The site on this target, a glycine-rich domain-containing protein-like sequence from Azospirillum, posed a problem of mixed chemistry. Exposed methionine, proline, leucine and aromatic side chains lay between arginines and aspartates, so a partner had to cover a greasy surface while accommodating charges of both signs.

The target sequence: MNATKAIAELDLSAVHADLVRRDGMTPAQADAAITMYRQFLTLAALYPAIPVCPPSAADKAWHRHMMRPLAYFDVCQPLFGGPLDHDPDAYGTPEFTAAWGETRRLFREHFGIELLADATALEANSRAPAACYRPLPKAA

The starting minibinder, 65 residues long: MRKIDMTPEELEKYLRFLARRNRIDRDDPEEAASFAKTKRLAAEAWKEGDLSEDELVDILDLIFQ

Folding the sequences together gives this model.
């Protein structure tokens, strides 16, 4: 499967509507969050051994996607072999700090985006803590 | 509505995600247990076809507030 193309073609309109209607984003803010969510999914698919973290806006889109389990499962099965999860207790750990550093490198290299070194600076006025660390899949 | 083809393991992973979304629930164990029960009942009803996905999301948002 070409993950980049598959992710670009995902119908995330229900997630977009939730960000606007339920999270109070403007349509432009929701557009930006969905774009960053696709970038997060793309990196997670390209680098399964790297615990890529979603930036704050992508994290909000990710949680909305997870709240619609059929939509989320249909995306995650072909891309990751199952639901992509996160570790809400990872924030503030050395493992999260390392994962955020790798995430910053990949966003810069692939999309030309400079994420802030301190993930908490991205979350002013956020309902959730800083971007959640994605746990690595366990070996079979 | 149709039943959802979801394994017990997939349902439990989904319920873990719902429990992690609200850190206030984790700070008050009795309130968290009540919310966890409500989340499970709503997800089970949705799985059995008794709620639509939008109705499930509406219930989850009420609990997360």
């Amino acid at each position: 499967m070409n993950a980049t193309k598959a992710i670009a073609e995902l119908d995330l309109s229900a997630v977009h509507a939730d960000l606007v209607r339920r999270d109070g984003m403007t349509p432009a803010q929701a557009d930006a969050a969905i774009t960053m969510y696709r970038q997060f999914l793309t990196l997670a698919a390209l680098y399964p051994a790297i615990p890529v973290c979603p930036p704050s806006a992508a994290d909000k889109a990710w949680h909305r996607h997870m709240m619609r389990p059929l939509a989320y499962f249909d995306v995650c099965q072909p891309l990751f072999g199952g639901p992509l999860d996160h570790d809400p207790d990872a924030y503030g750990t050395p493992e999260f700090t390392a994962a955020w550093g790798e995430t910053r490198r990949l966003f810069r290299e692939h999309f030309g985006i400079e994420l802030l070194a301190d993930a908490t600076a991205l979350e002013a006025n956020s309902r959730a803590p800083a971007a959640c660390y994605r746990p690595l899949p366990k070996a079979a | 509505m149709r039943k959802i083809d979801m394994t017990p393991e997939e349902l439990e992973k989904y319920l873990r995600f719902l429990a992690r979304r609200n850190r206030i629930d984790r700070d008050d164990p009795e309130e968290a247990a009540s919310f966890a029960k409500t989340k499970r009942l709503a997800a089970e009803a949705w799985k059995e076809g008794d709620l639509s996905e939008d109705e499930l999301v509406d219930i989850l948002d009420l609990i997360f507030q």

All structures and binding outcomes here were computed, and none was measured. At the start, binder Y14, W46, L56 and L60 covered the target's M67, P69 and L70. Acidic residues on the binder's third helix faced target R22, R64 and R68, while binder R20 and R26 paired with target D85 and D89.

The first trial made A43->M, V57->A and D61->S, and predicted binding went up sharply. Binder V57 had touched target R22, M67 and R68, whereas alanine met only R68. Serine traded the aspartate's salt bridges with target R22 and R64 for a hydrogen bond to R22, and position 43 stayed out of steady contact. Binder M6 and L18 now reached target F73 and M67, respectively. Smaller side chains may have let the binder settle differently, though no mutation was isolated. This became the working design.

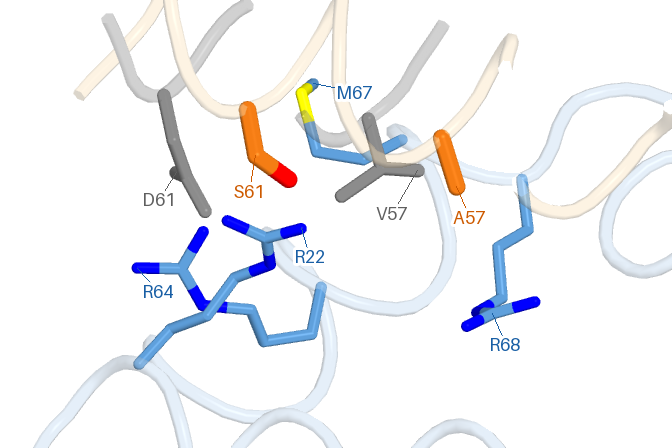
V57->A and D61->S near target R22, R64, M67 and R68, with old side chains gray, new ones orange and target residues blue. These views use one predicted model apiece and draw its polar contacts as dashes; the text goes by what most predictions agree on, which may be fewer bonds.

For K3->I alone, the computed result was much weaker binding. The binder's lysine had only grazed target D74, yet the variant could not be placed reliably. So marginal a contact did not explain the loss.

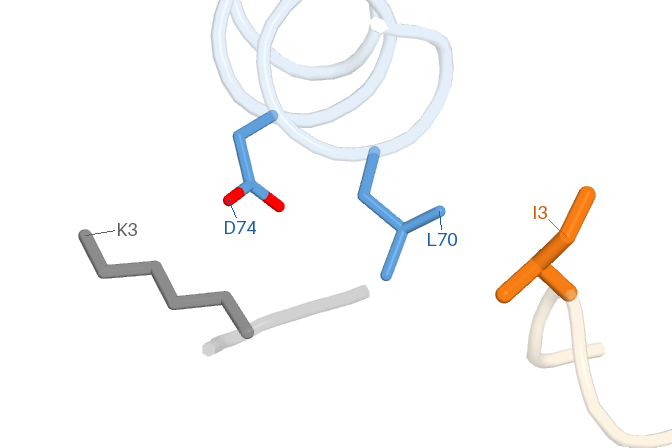
K3->I overlaid on the earlier pose, beside target L70 and D74.

With R2->K, R21->L and S61->F, the binder was predicted to hold far more loosely, and its position was uncertain. Binder R2 had paired with target D74 and hydrogen-bonded to the L70 backbone. Binder R21 had lain against target M66, paired with D85 and hydrogen-bonded to H86. Leucine could supply neither polar interaction, and phenylalanine could not replace serine's bond to target R22.

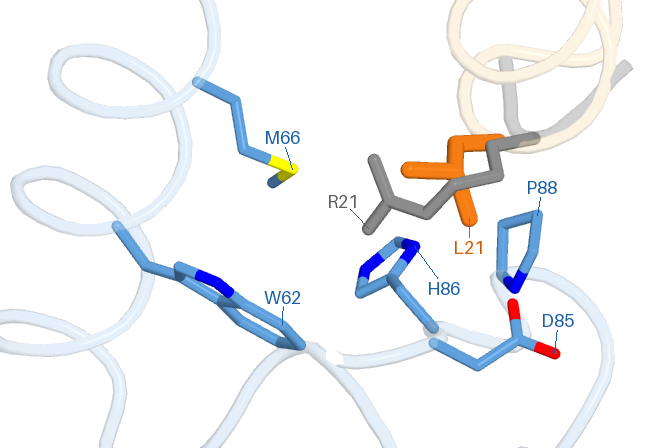
R21->L among target W62, M66, D85, H86 and P88.

For R2->I, L11->D and F64->I, the modelled verdict was strongly unfavorable, with no dependable binding geometry. Isoleucine at binder position 2 had no charge to offer target D74, and binder F64 had helped cover target M67. L11 had made no steady contact, but aspartate there may have unsettled the binder's first helix.

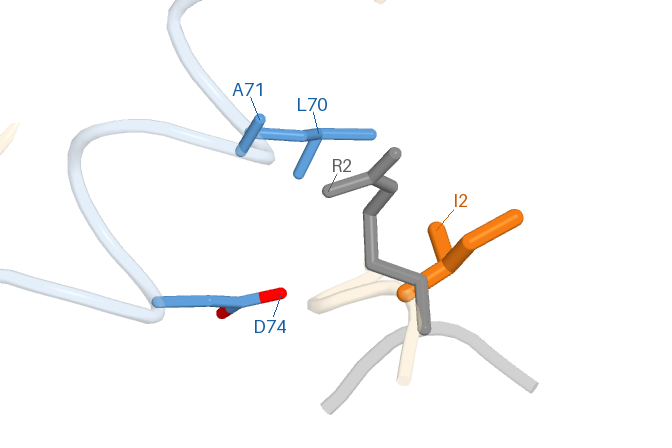
R2->I beside target L70, A71 and D74.

According to the prediction, L18->M, R21->F, E53->Y and L60->D likely diminished binding greatly. No clear pose emerged. Binder L18 and L60 had both touched target M67, L60 also met P69, and E53 lay against L70. A carboxylate at 60 would suit that nonpolar surface poorly, although the other mutations could have contributed.

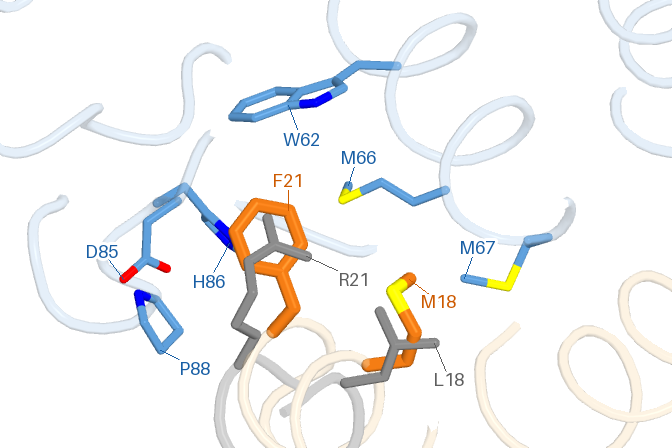
R21->F and L18->M overlaid on the earlier pose, near target W62, M66, M67, D85 and H86.

The next trial made R21->D alone, and predicted binding deteriorated badly. The binder's aspartate still hydrogen-bonded to target H86 but gave up M66 and the salt bridge to D85. Binder S61 also lost its bond to target R22. New contacts, including binder F17 against target M66 and binder D58 with the target's own R21, evidently did not compensate in this sequence.

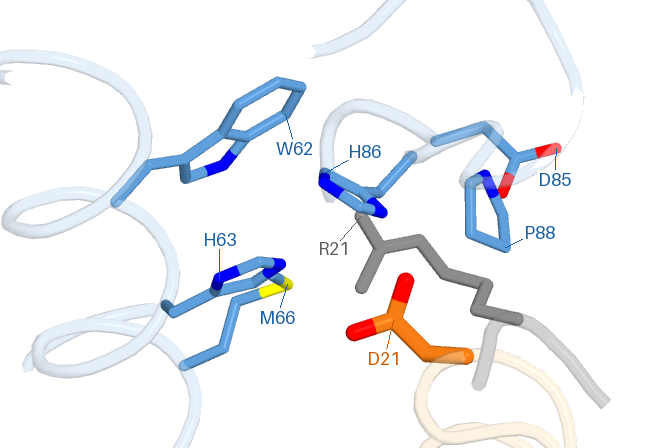
R21->D near target W62, H63, M66, D85, H86 and P88.

With M6->Y, expected binding went down. The binder's methionine had spanned target P69, L70 and F73, while tyrosine kept only F73. Binder I4 gained target Q77, but the binder's R2 salt bridge and S61 hydrogen bond disappeared. A flexible chain probably followed this uneven surface better than a rigid ring.

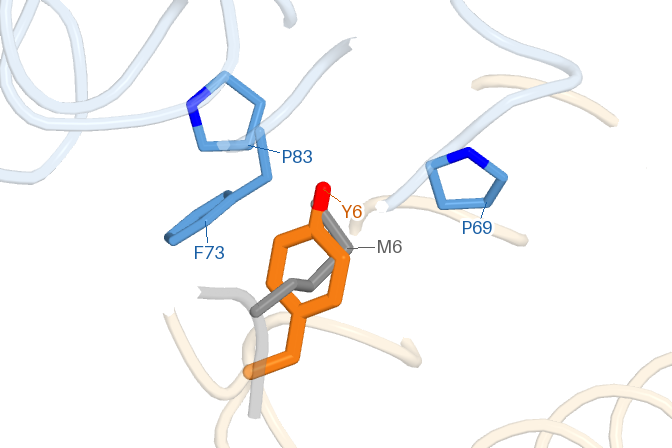
M6->Y near target P69, F73 and P83, with the old binder overlaid on the new pose.

Computed binding for M6->I, F17->Y, R21->Q and L56->K was far weaker, and the pose was unresolved. Binder M6 and L56 had both rested on target P69, so branching one and charging the other may have spoiled that cover. Binder F17 and R21 had both met target D85, with which glutamine could form no salt bridge.

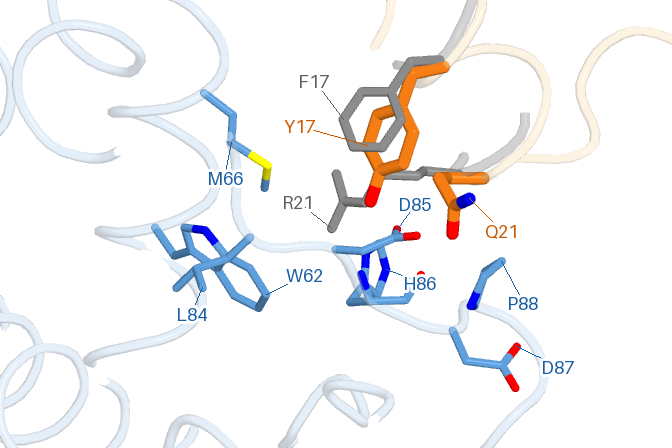
R21->Q and F17->Y overlaid on the earlier pose, near target W62, M66, D85 and H86.

The variant with R21->Q, E53->P, A57->I and D58->S was predicted to bind much more loosely and had no trustworthy placement. Beyond the change facing target D85, it removed the charge with which binder D58 had paired with target R22. Isoleucine added bulk where alanine had met target R68, and proline may have disturbed the binder's third helix.

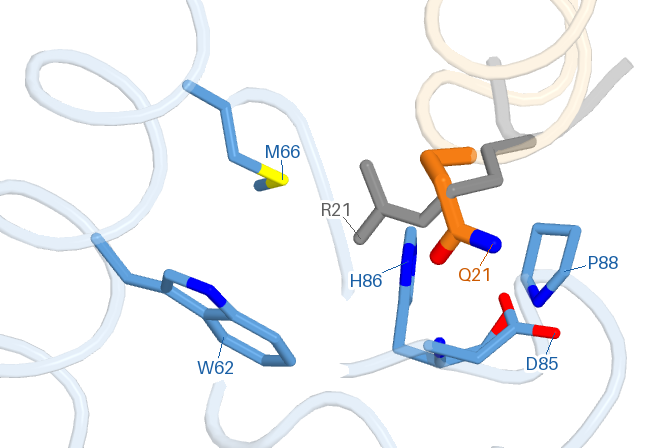
R21->Q overlaid on the earlier pose, near target W62, M66, D85, H86 and P88.

For K3->Y, M6->Y, R21->Y and D54->W, the predicted verdict was heavily unfavorable, without a credible pose. Tryptophan removed the acid that had paired binder D54 with target R68, and tyrosine at 21 lacked the charge for target D85. M6->Y had already cost something alone, but the blame could not be apportioned.

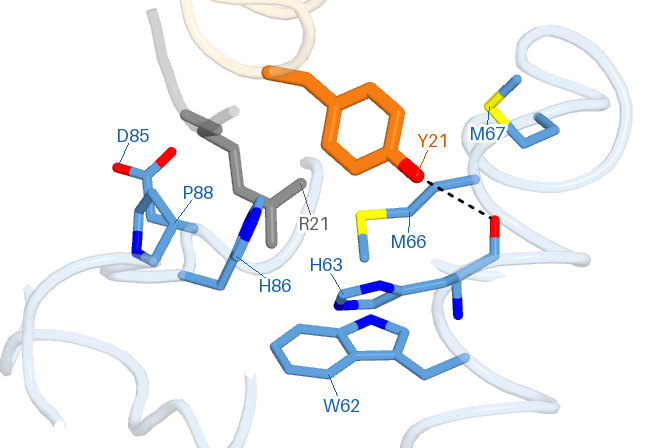
R21->Y among target W62, M66, M67, D85 and H86.

The modelling suggested that R21->M, M43->L and Q65->A likely reduced binding. Methionine lay against target W62, M66, D85 and H86, with a backbone hydrogen bond to H86, but made no salt bridge. Binder positions 43 and 65 had little or no contact before or after. Binder F17 gained target M66, while binder M6 and L18 slipped off F73 and M67, perhaps outweighing that gain.

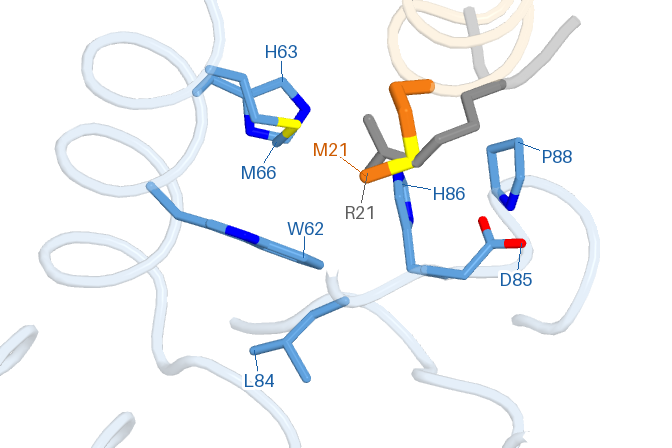
R21->M among target W62, H63, M66, D85 and H86.

With R2->F, I4->K, M6->Y and Q65->E, predicted binding deteriorated severely, and the binder found no reliable seat. Its R2, I4 and M6 had together covered target P69, L70, F73 and D74, so the whole N-terminal grip changed at once. Glutamate replaced a glutamine that had only brushed target H63 and R64.

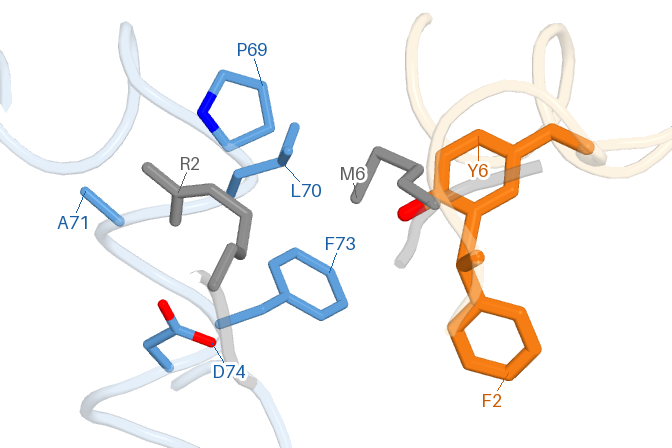
R2->F and M6->Y overlaid on the earlier pose, near target P69, L70, F73 and D74.

After R23->K, R26->E, A57->P and L60->V, expected binding fell steeply, leaving the pose in doubt. Binder R23 had hydrogen-bonded to the backbone of target P88, and R26 had paired with target D89, which glutamate would tend to repel. Proline could have broken the third helix, and valine offered less reach toward target M67 and P69.

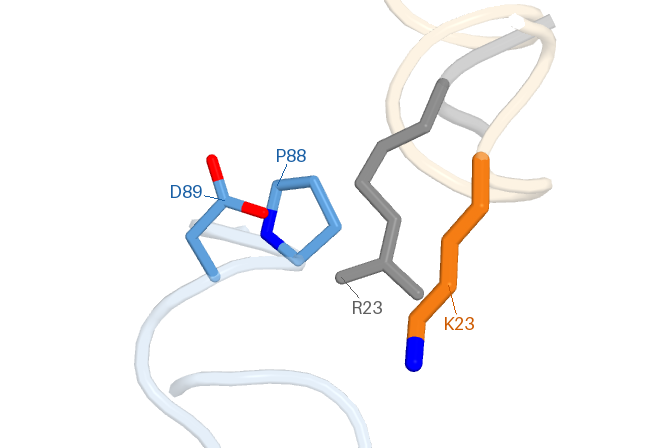
R23->K beside target P88 and D89.

For R26->H alone, computed binding was weaker. Binder R26 had formed a salt bridge with target D89, whereas the shorter, largely neutral histidine made no lasting contact. Binder F17 gained target M66, but binder M6 lost P69 and S61 lost its bond to R22. The arginine's length and charge both seemed useful.

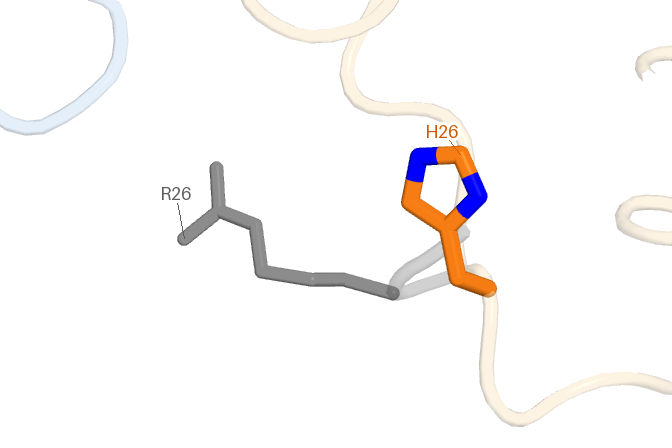
R26->H, with the old binder overlaid on the new pose and no target residue close enough to draw.

With L62->D, the binder was predicted to hold more tightly. Leucine had made no steady contact, but aspartate formed a salt bridge with target R22. Binder D58 added a backbone hydrogen bond to that arginine as S61 lost its own. An unused position had apparently become a partner for an exposed charge, and the mutation joined the working design.

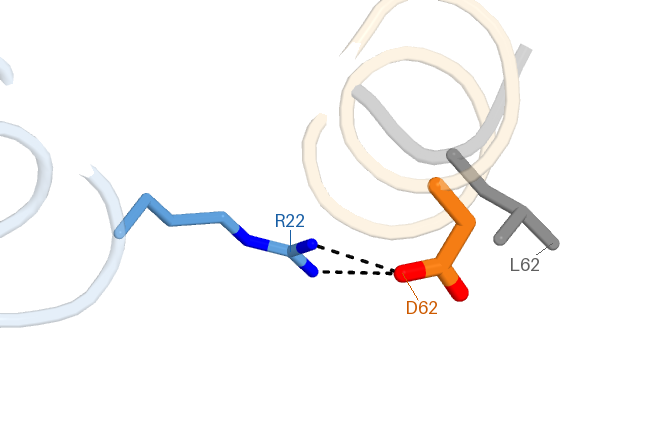
L62->D beside target R22.

For K3->I, R21->D, A42->I and D58->E, the modelled verdict was favorable, and all were kept. Binder R21 had by then been pairing with target D59. Aspartate gave up that bridge and target M66 but retained the hydrogen bond to H86. Binder E58 kept salt bridges to target R21 and R22, despite approaching the like-charged D18. Binder I3 only skimmed target D74, and I42 made no steady contact. Both K3->I and R21->D had fared badly alone before L62->D, so their effects seemed to depend on context, and the contacts did not explain the gain.

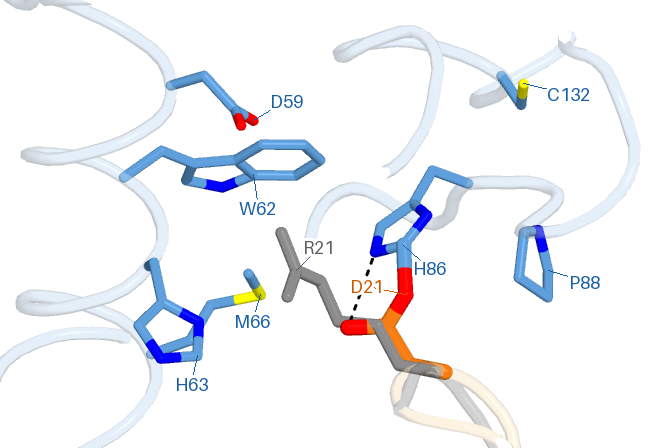
R21->D near target D59, W62, M66, H86 and P88.

That variant was the best overall, with a confidently modelled interface and far better predicted binding than the start. It carried K3->I, R21->D, A42->I, A43->M, V57->A, D58->E, D61->S and L62->D.

The final sequence: MRIIDMTPEELEKYLRFLARDNRIDRDDPEEAASFAKTKRLIMEAWKEGDLSEDELAEILSDIFQ

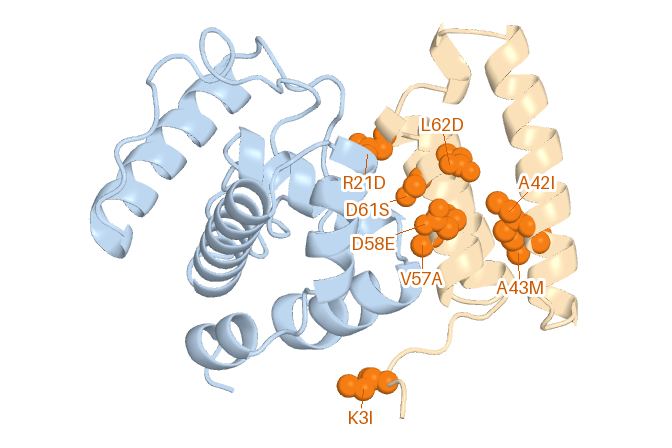
The final complex, with the target pale blue, the binder pale orange and side chains differing from the start as orange spheres.

The predictions favored a nonpolar center over target M67, P69, L70 and F73, supplied by binder M6, L11, Y14, L18, W46, L56, L60 and F64, with flexible methionine preferred to tyrosine at 6. Around it they favored matched charges: binder acids at 54 for target R68 and at 58 and 62 for target R22, and binder arginines at 2, 20, 23 and 26 for target D74, D85 and D89. Small residues suited 57 and 61, though that evidence came from combined mutations. Position 21 hydrogen-bonded to target H86 as either arginine or aspartate, with the preference depending on the remaining sequence. The clearest things to avoid were tyrosine at 6 and loss of arginine at 26. Less certainly, the predictions disfavored replacing R2, charging the nonpolar center or putting proline in the third helix.